Mutations in a minibinder against a bacterial hydrogenase maturation protease

The target was a bacterial hydrogenase maturation protease. Its site was a largely helical, hydrophobic surface, with a tryptophan on an adjoining loop and several polar side chains.

Target sequence: MSPPTPTLVIGIGHEWRGDDAAALLVARHLREQDCPQVLVREMSGNAADLLNTWQEAAAVMVVDAIHGPAAPGTIYRFDAQSEPLPADLFPACSTHAWGVAEAVALGRILQCLPPTLIIYGIVGQNFGLGTGLSPPVAPAIPEVAQRILKEIEYLKR

Starting binder, 93 residues: DLEEAYEEILESFREDKEYVTKVVKIFYIRRLRRIDEEAKEAAKDNDDKEEAEEEAEEEKEEAEENYKKLLEFAERVFSRRFRKALEELLEAQ

Predicted complex (target, then binder):
Amino acid sequence: MSPPTPTLVIGIGHEWRGDDAAALLVARHLREQDCPQVLVREMSGNAADLLNTWQEAAAVMVVDAIHGPAAPGTIYRFDAQSEPLPADLFPACSTHAWGVAEAVALGRILQCLPPTLIIYGIVGQNFGLGTGLSPPVAPAIPEVAQRILKEIEYLKR
Amino acid sequence: DLEEAYEEILESFREDKEYVTKVVKIFYIRRLRRIDEEAKEAAKDNDDKEEAEEEAEEEKEEAEENYKKLLEFAERVFSRRFRKALEELLEAQ
């Protein structure tokens, strides 16, 4: 009777800070697909806004640029319902400092995480103001977008 | 016993609220510390010291606003949970 609720995809970033734009570009790539089963949001990523945005959604996928030891452009996937986010990948990951990791931790404590919450992390190289997207990060954008579409198809089945 | 069940709900709510309030405060303190650390690192170039201090002040203002928003969010969750628990208690009558 009710139509299926779209999957909420949130791209977190800052457009003019180098690789911090990567997740925004993933979100825009998905928006260009014009999929009715996908609702796309671009956000700066502070924890309160994330919690408010996803609190009543059934399925949420978040894309965020992270700092890590892996090569730039490496893609991580975490199922936030089944595992804590690795501290070594998110300890000072905050190009937003007060964002995804804190929102997940608090949402778990408050028992208000969405039933499906997937975090895709893209390892960035350069986050400087006025820099463009790093070459090794660029291929991750369409790749993450395609992984998200596949995951959404799996959730529908 | 209705009175006893009600008191247990109240005590649980108070304990959860105190715990969450402490967690949110810890996040806030950690964020302030990181802002100071980043400002110190940026200021190692003498040319950028004043700009780094201005950026840090803006980030602290955002951190305080986010801190208040998180407390408000938690309060809404607790109010909803308390109301639901009370409704369930009354329906069991």

All structures and binding changes here were predicted by a computational model, not observed. At the start, binder helix 1 lay along target A97, W98, E102, L106, I109 and L110, while helix 2 covered the stretch from target N46 to Q55 and also reached W98, L110 and C112.

Mutant 1 changed R to Y at position 34, N to D at 66, L to Y at 70 and A to K at 74. Binder R34 had contacted target A97 and E102, N66 and L70 had both met target A48 and W98, and A74 had rested on target L110. In silico, affinity declined relative to the running best, still the starting design. No reliable pose emerged, but new charges and a bulky ring may have suited this hydrophobic surface poorly.

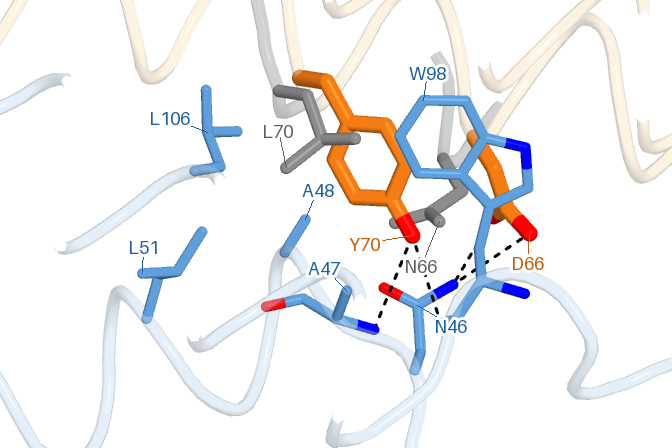
L to Y at 70 and N to D at 66 near target N46, A48 and W98, with old side chains gray, new ones orange and target residues blue. The close-ups each come from a single predicted structure, whose polar contacts are dashed; the text goes by what most predictions agree on, which may be fewer bonds.

Mutant 2 changed L to V at position 70, where the leucine had nestled against target A47, A48 and W98. With valine swapped in, the binder ended up far weaker in the prediction. Its placement was uncertain; the shorter, beta-branched valine probably could not fill the leucine's space.

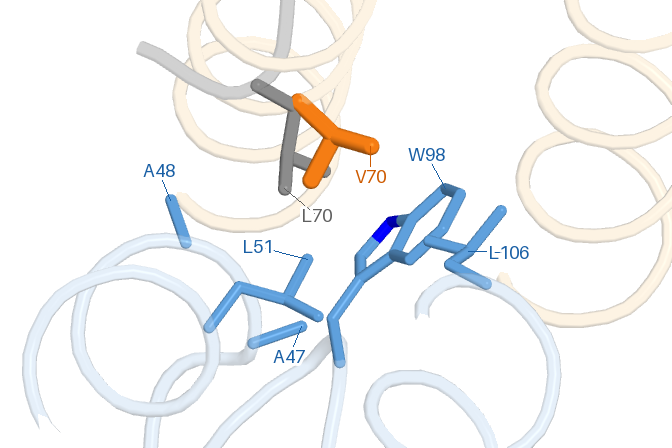
L to V at 70 beside target A47, A48 and W98.

Mutant 3 changed R to L at position 31, E to G at 55, F to K at 78 and R to K at 81. Binder R31 had lain against target A97 and W98, F78 had pressed on target L110, R81 had grazed it, and E55 had no lasting contact. The model suggested that this mutant bound far less strongly. It gave no dependable pose, though lysine beside a hydrophobic residue and glycine within a helix were both plausible costs.

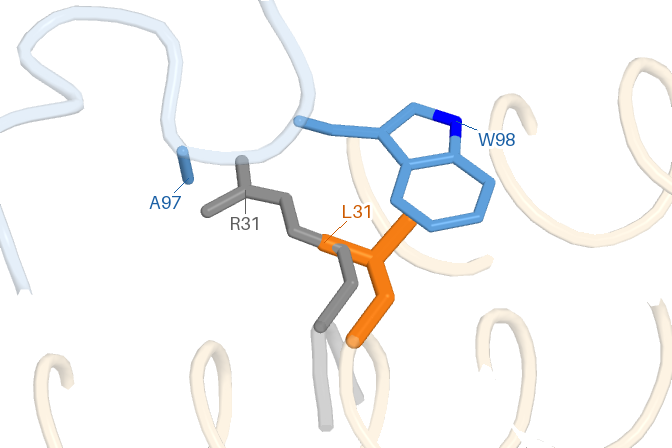
R to L at 31, overlaid on the earlier pose, with target A97 and W98.

Mutant 4 changed N to T at position 66. The asparagine had touched target N46 and W98 and hydrogen-bonded to the backbone of target A48. Computed affinity improved over the running best, and the mutation was kept. Threonine retained both packing contacts and hydrogen-bonded to target N46 instead. Its hydroxyl and methyl groups probably suited a spot between an amide and an aromatic ring.

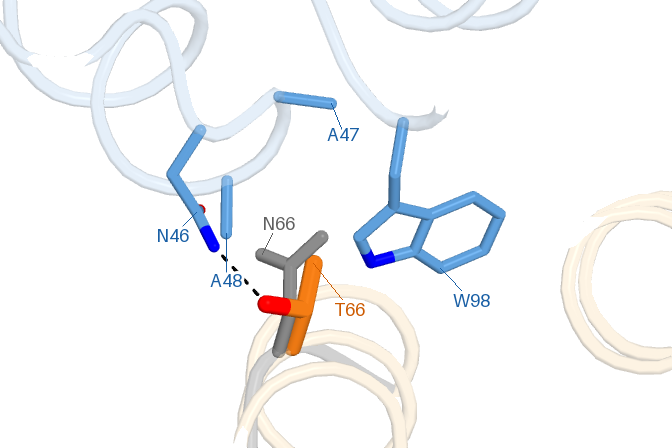
N to T at 66 with target N46, A48 and W98.

Mutant 5 changed Y to E at position 19, whose ring had leaned on target I109 from helix 1. With glutamate in place, the design came out a far weaker predicted binder. The complex was poorly defined, but a carboxylate was presumably a poor cover for isoleucine.

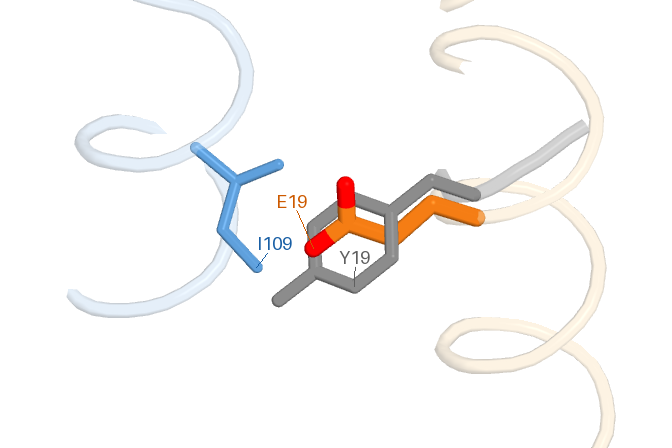
Y to E at 19 beside target I109.

Mutant 6 changed F to Y at position 27, R to K at 31, F to N at 73 and R to H at 76. Binder F27 had touched target W98 and E102, and R31 target A97 and W98. Binder F73 had spanned target L51, N52, Q55, L110 and C112, while R76 had hydrogen-bonded to target N52. This mutant was expected to bind much less strongly. It could not be placed reliably, and loss of the ring at 73 was only one likely cause.

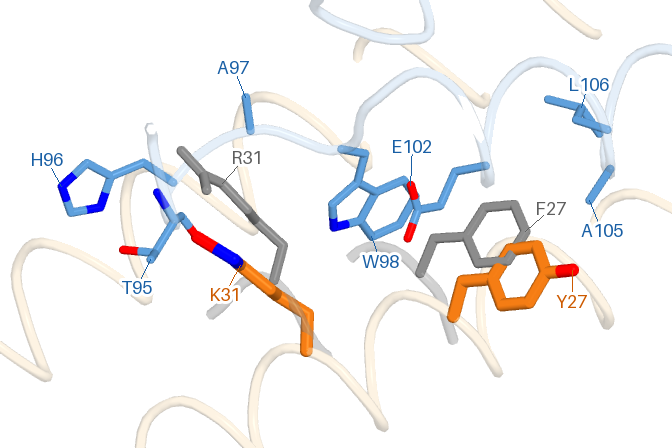
R to K at 31 and F to Y at 27 near target A97, W98 and E102.

Mutant 7 changed R to S at position 34, A to E at 63, T to L at 66 and F to W at 73. In the running best, R34 had hydrogen-bonded to the backbone of target P91, A63 had brushed target W98, T66 had engaged target N46 and W98, and F73 had covered its usual patch. In silico, affinity fell far below the running best. No trustworthy pose resulted; crowding at 73, charge at 63 or lost hydrogen bonds could each have contributed.

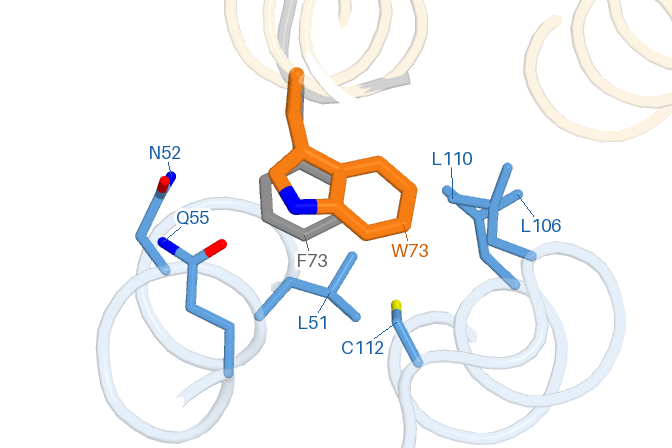
F to W at 73, overlaid on the earlier pose, with target L51, N52, Q55 and L110.

Mutant 8 changed D to R at position 16, a helix 1 residue without a persistent target contact. Swapping in arginine gave a stronger predicted binder, which became the running best. The arginine made no stable contact either, but binder R81 gained a hydrogen bond to the backbone of target Q111. The benefit may have been indirect or electrostatic.

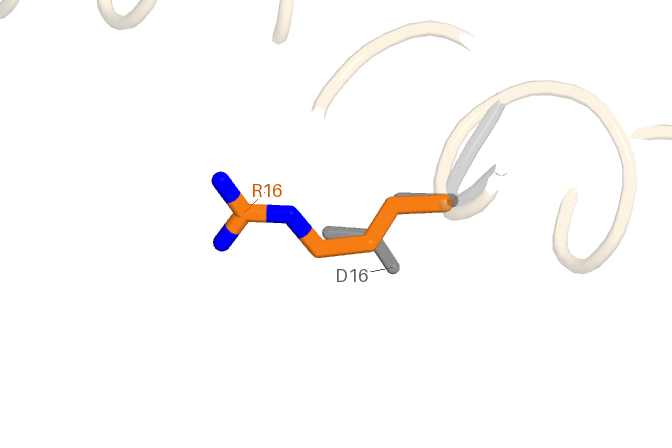
D to R at 16, with no target residue near enough to draw.

Mutant 9 changed Y to F at position 28, R to I at 31, E to K at 64 and R to T at 81. Binder Y28 and R31 had both touched target W98, with R31 also bonding to the backbone of target T95. Binder R81 had bonded to the backbones of target L110 and Q111, while E64 had no regular partner. By the model's estimate this mutant bound more strongly, and all four mutations were carried forward. Binder F28 stayed on target W98, I31 settled against target A97 and W98, and the backbone of binder A63 gained a hydrogen bond to that tryptophan. Binder K64 and T81 made no lasting contact, and T66 lost its packing against target N46. A more hydrophobic surround for the tryptophan may have outweighed the losses, though no mutation was isolated.

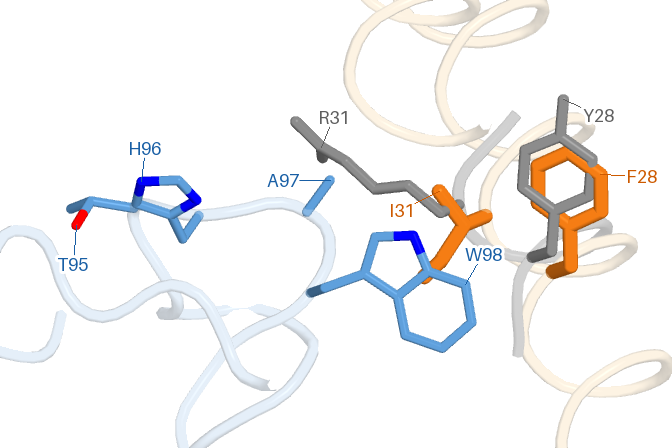
R to I at 31 and Y to F at 28 near target T95, A97 and W98.

Mutant 10 changed I to L at position 31, where isoleucine had sat against target A97 and W98. Modelled affinity declined relative to the running best. Leucine touched the same residues, so the contacts did not explain the drop; isoleucine's branching perhaps fitted more closely.

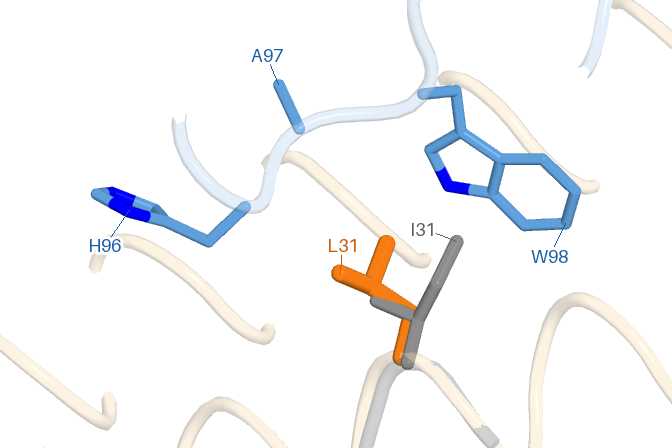
I to L at 31 beside target H96, A97 and W98.

Mutant 11 changed R to Y at position 76, the helix 2 hydrogen-bond partner of target N52. With tyrosine swapped in, the binder ended up weaker in the model. The ring only skimmed target Q55, and the missing hydrogen bond was the likely cost.

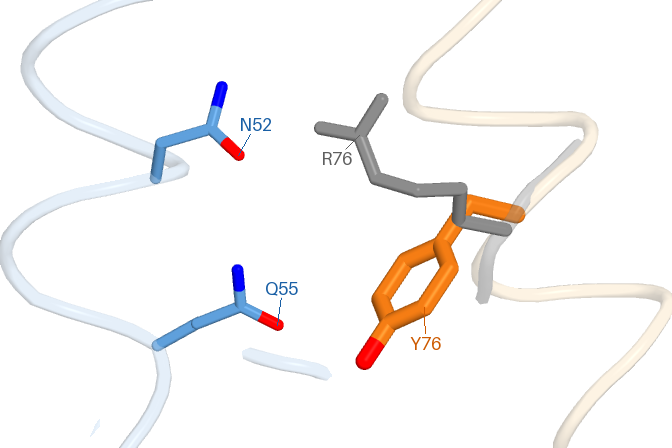
R to Y at 76 with target N52 and Q55.

Mutant 12 changed F to I at position 13, E to D at 62, K to Q at 69 and E to K at 87. Of these, only K69 had held a steady contact, with target A48. The mutant was predicted to bind more strongly, and all four mutations were retained. Binder Q69 just grazed target N46 and A48, and the others still lacked stable partners, so the contacts left the gain unexplained.

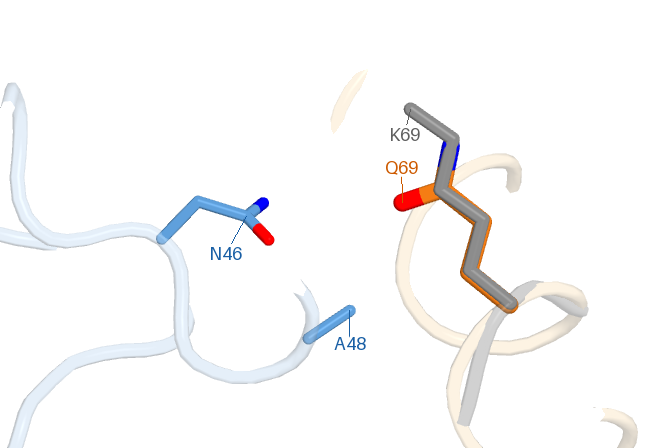
K to Q at 69 near target N46 and A48.

Mutant 13 changed R to K at position 16, F to S at 27, F to K at 28 and L to A at 70. Binder R16 had lightly brushed target I109, L110 and Q111. The other three had all pressed on target W98, with F27 also reaching target E102 and A105, and L70 target A47, A48 and L106. In silico, affinity dropped steeply from the running best. The pose was unresolved, plausibly because much of the tryptophan's hydrophobic enclosure was gone.

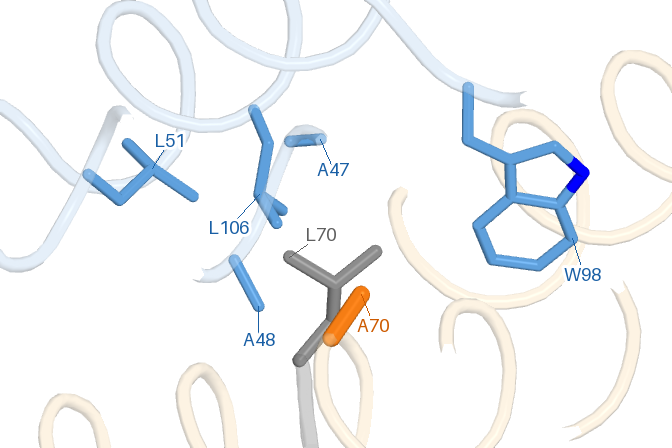
L to A at 70 with target A47, A48, W98 and L106.

Mutant 14 changed R to E at position 34, A to R at 63, L to I at 70 and R to Q at 76. Hydrogen bonds had joined binder R34 to the target A97 backbone, the binder A63 backbone to target W98, and binder R76 to target N52; L70 had packed as before. These swaps left a far weaker predicted binder. Without a credible pose, charge reversal at 34 and altered shapes around the tryptophan remained only candidate explanations.

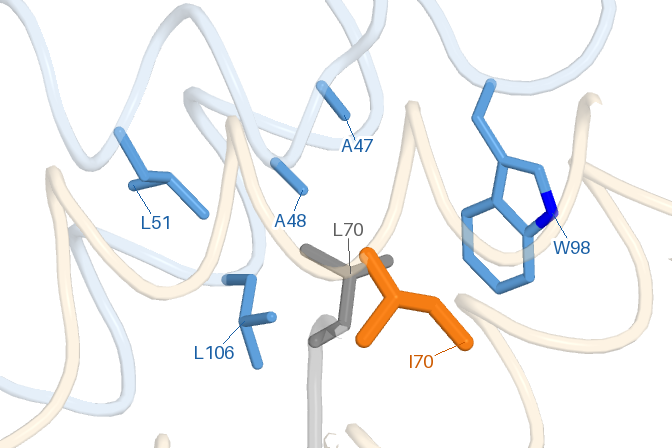
L to I at 70, overlaid on the earlier pose, with target A47, A48, W98 and L106.

Mutant 15 changed E to Q at position 59, in helix 2, which had no consistent target contact. According to the model, it probably bound about as strongly as the running best, and it was not kept. Glutamine found no steady partner either, suggesting that this charge mattered little.

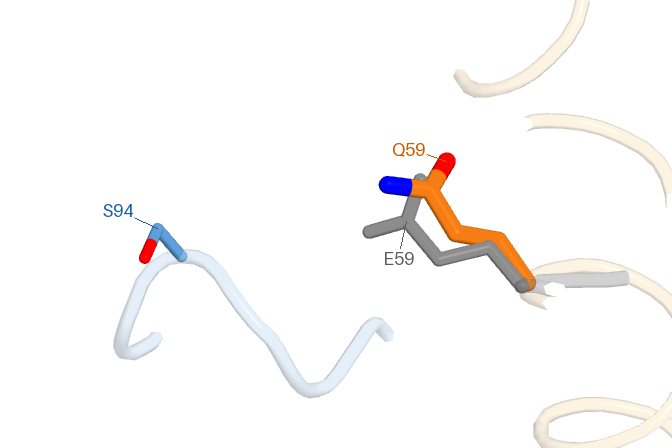
E to Q at 59 with target S94.

Mutant 16 changed D to E at position 47, a binder loop residue with no stable hold on the target. Computed affinity was on par with the running best, which stayed unchanged. Glutamate kept the charge and gained no lasting contact, so the interface was presumably unaffected.

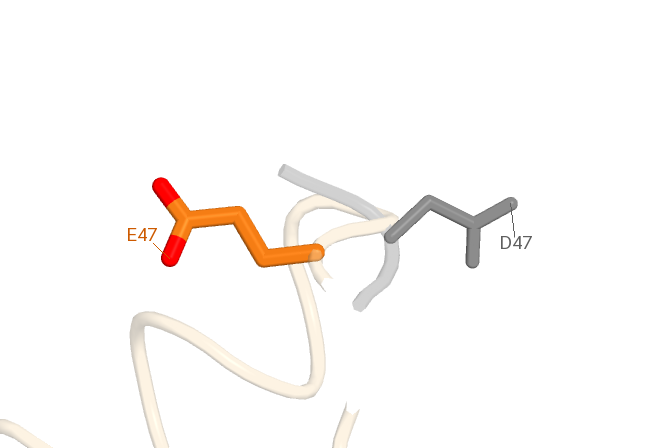
D to E at 47, with no target residue in drawing range.

The best design overall was mutant 12, which also carried the mutations of mutants 4, 8 and 9. It was predicted to bind far better than the start, through a confidently modelled interface.

Final binder: DLEEAYEEILESIRERKEYVTKVVKIFFIRILRRIDEEAKEAAKDNDDKEEAEEEAEEEKEDAKETYKQLLEFAERVFSRTFRKALKELLEAQ

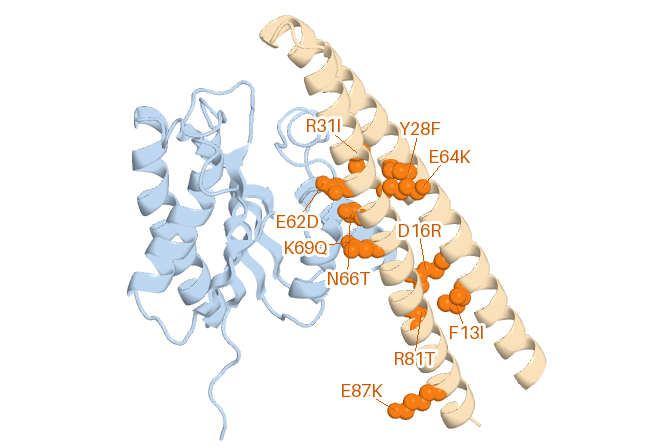
The final complex, with the target pale blue, the binder pale orange and side chains that differ from the start as orange spheres.

The predictions favored a largely hydrophobic enclosure for target W98, made of binder F27, F28, I31, Y67 and L70, with a backbone hydrogen bond from A63. Shape mattered there: leucine beat valine at 70, and isoleucine beat leucine at 31. Binder F73 spanned the patch around target L51, while aromatic or aliphatic residues at 19, 20, 23, 24, 74, 77 and 78 covered target L106, I109 and L110, though of these only 19 was tested alone. Among polar contacts, the predictions favored threonine at 66 for target N46 and arginine at 76 for target N52, accompanied by binder R34 at the target A97 backbone and R80 at target Q55. They disfavored shrinking the hydrophobic contact residues, replacing them with charged ones, or giving up the hydrogen bond at 76.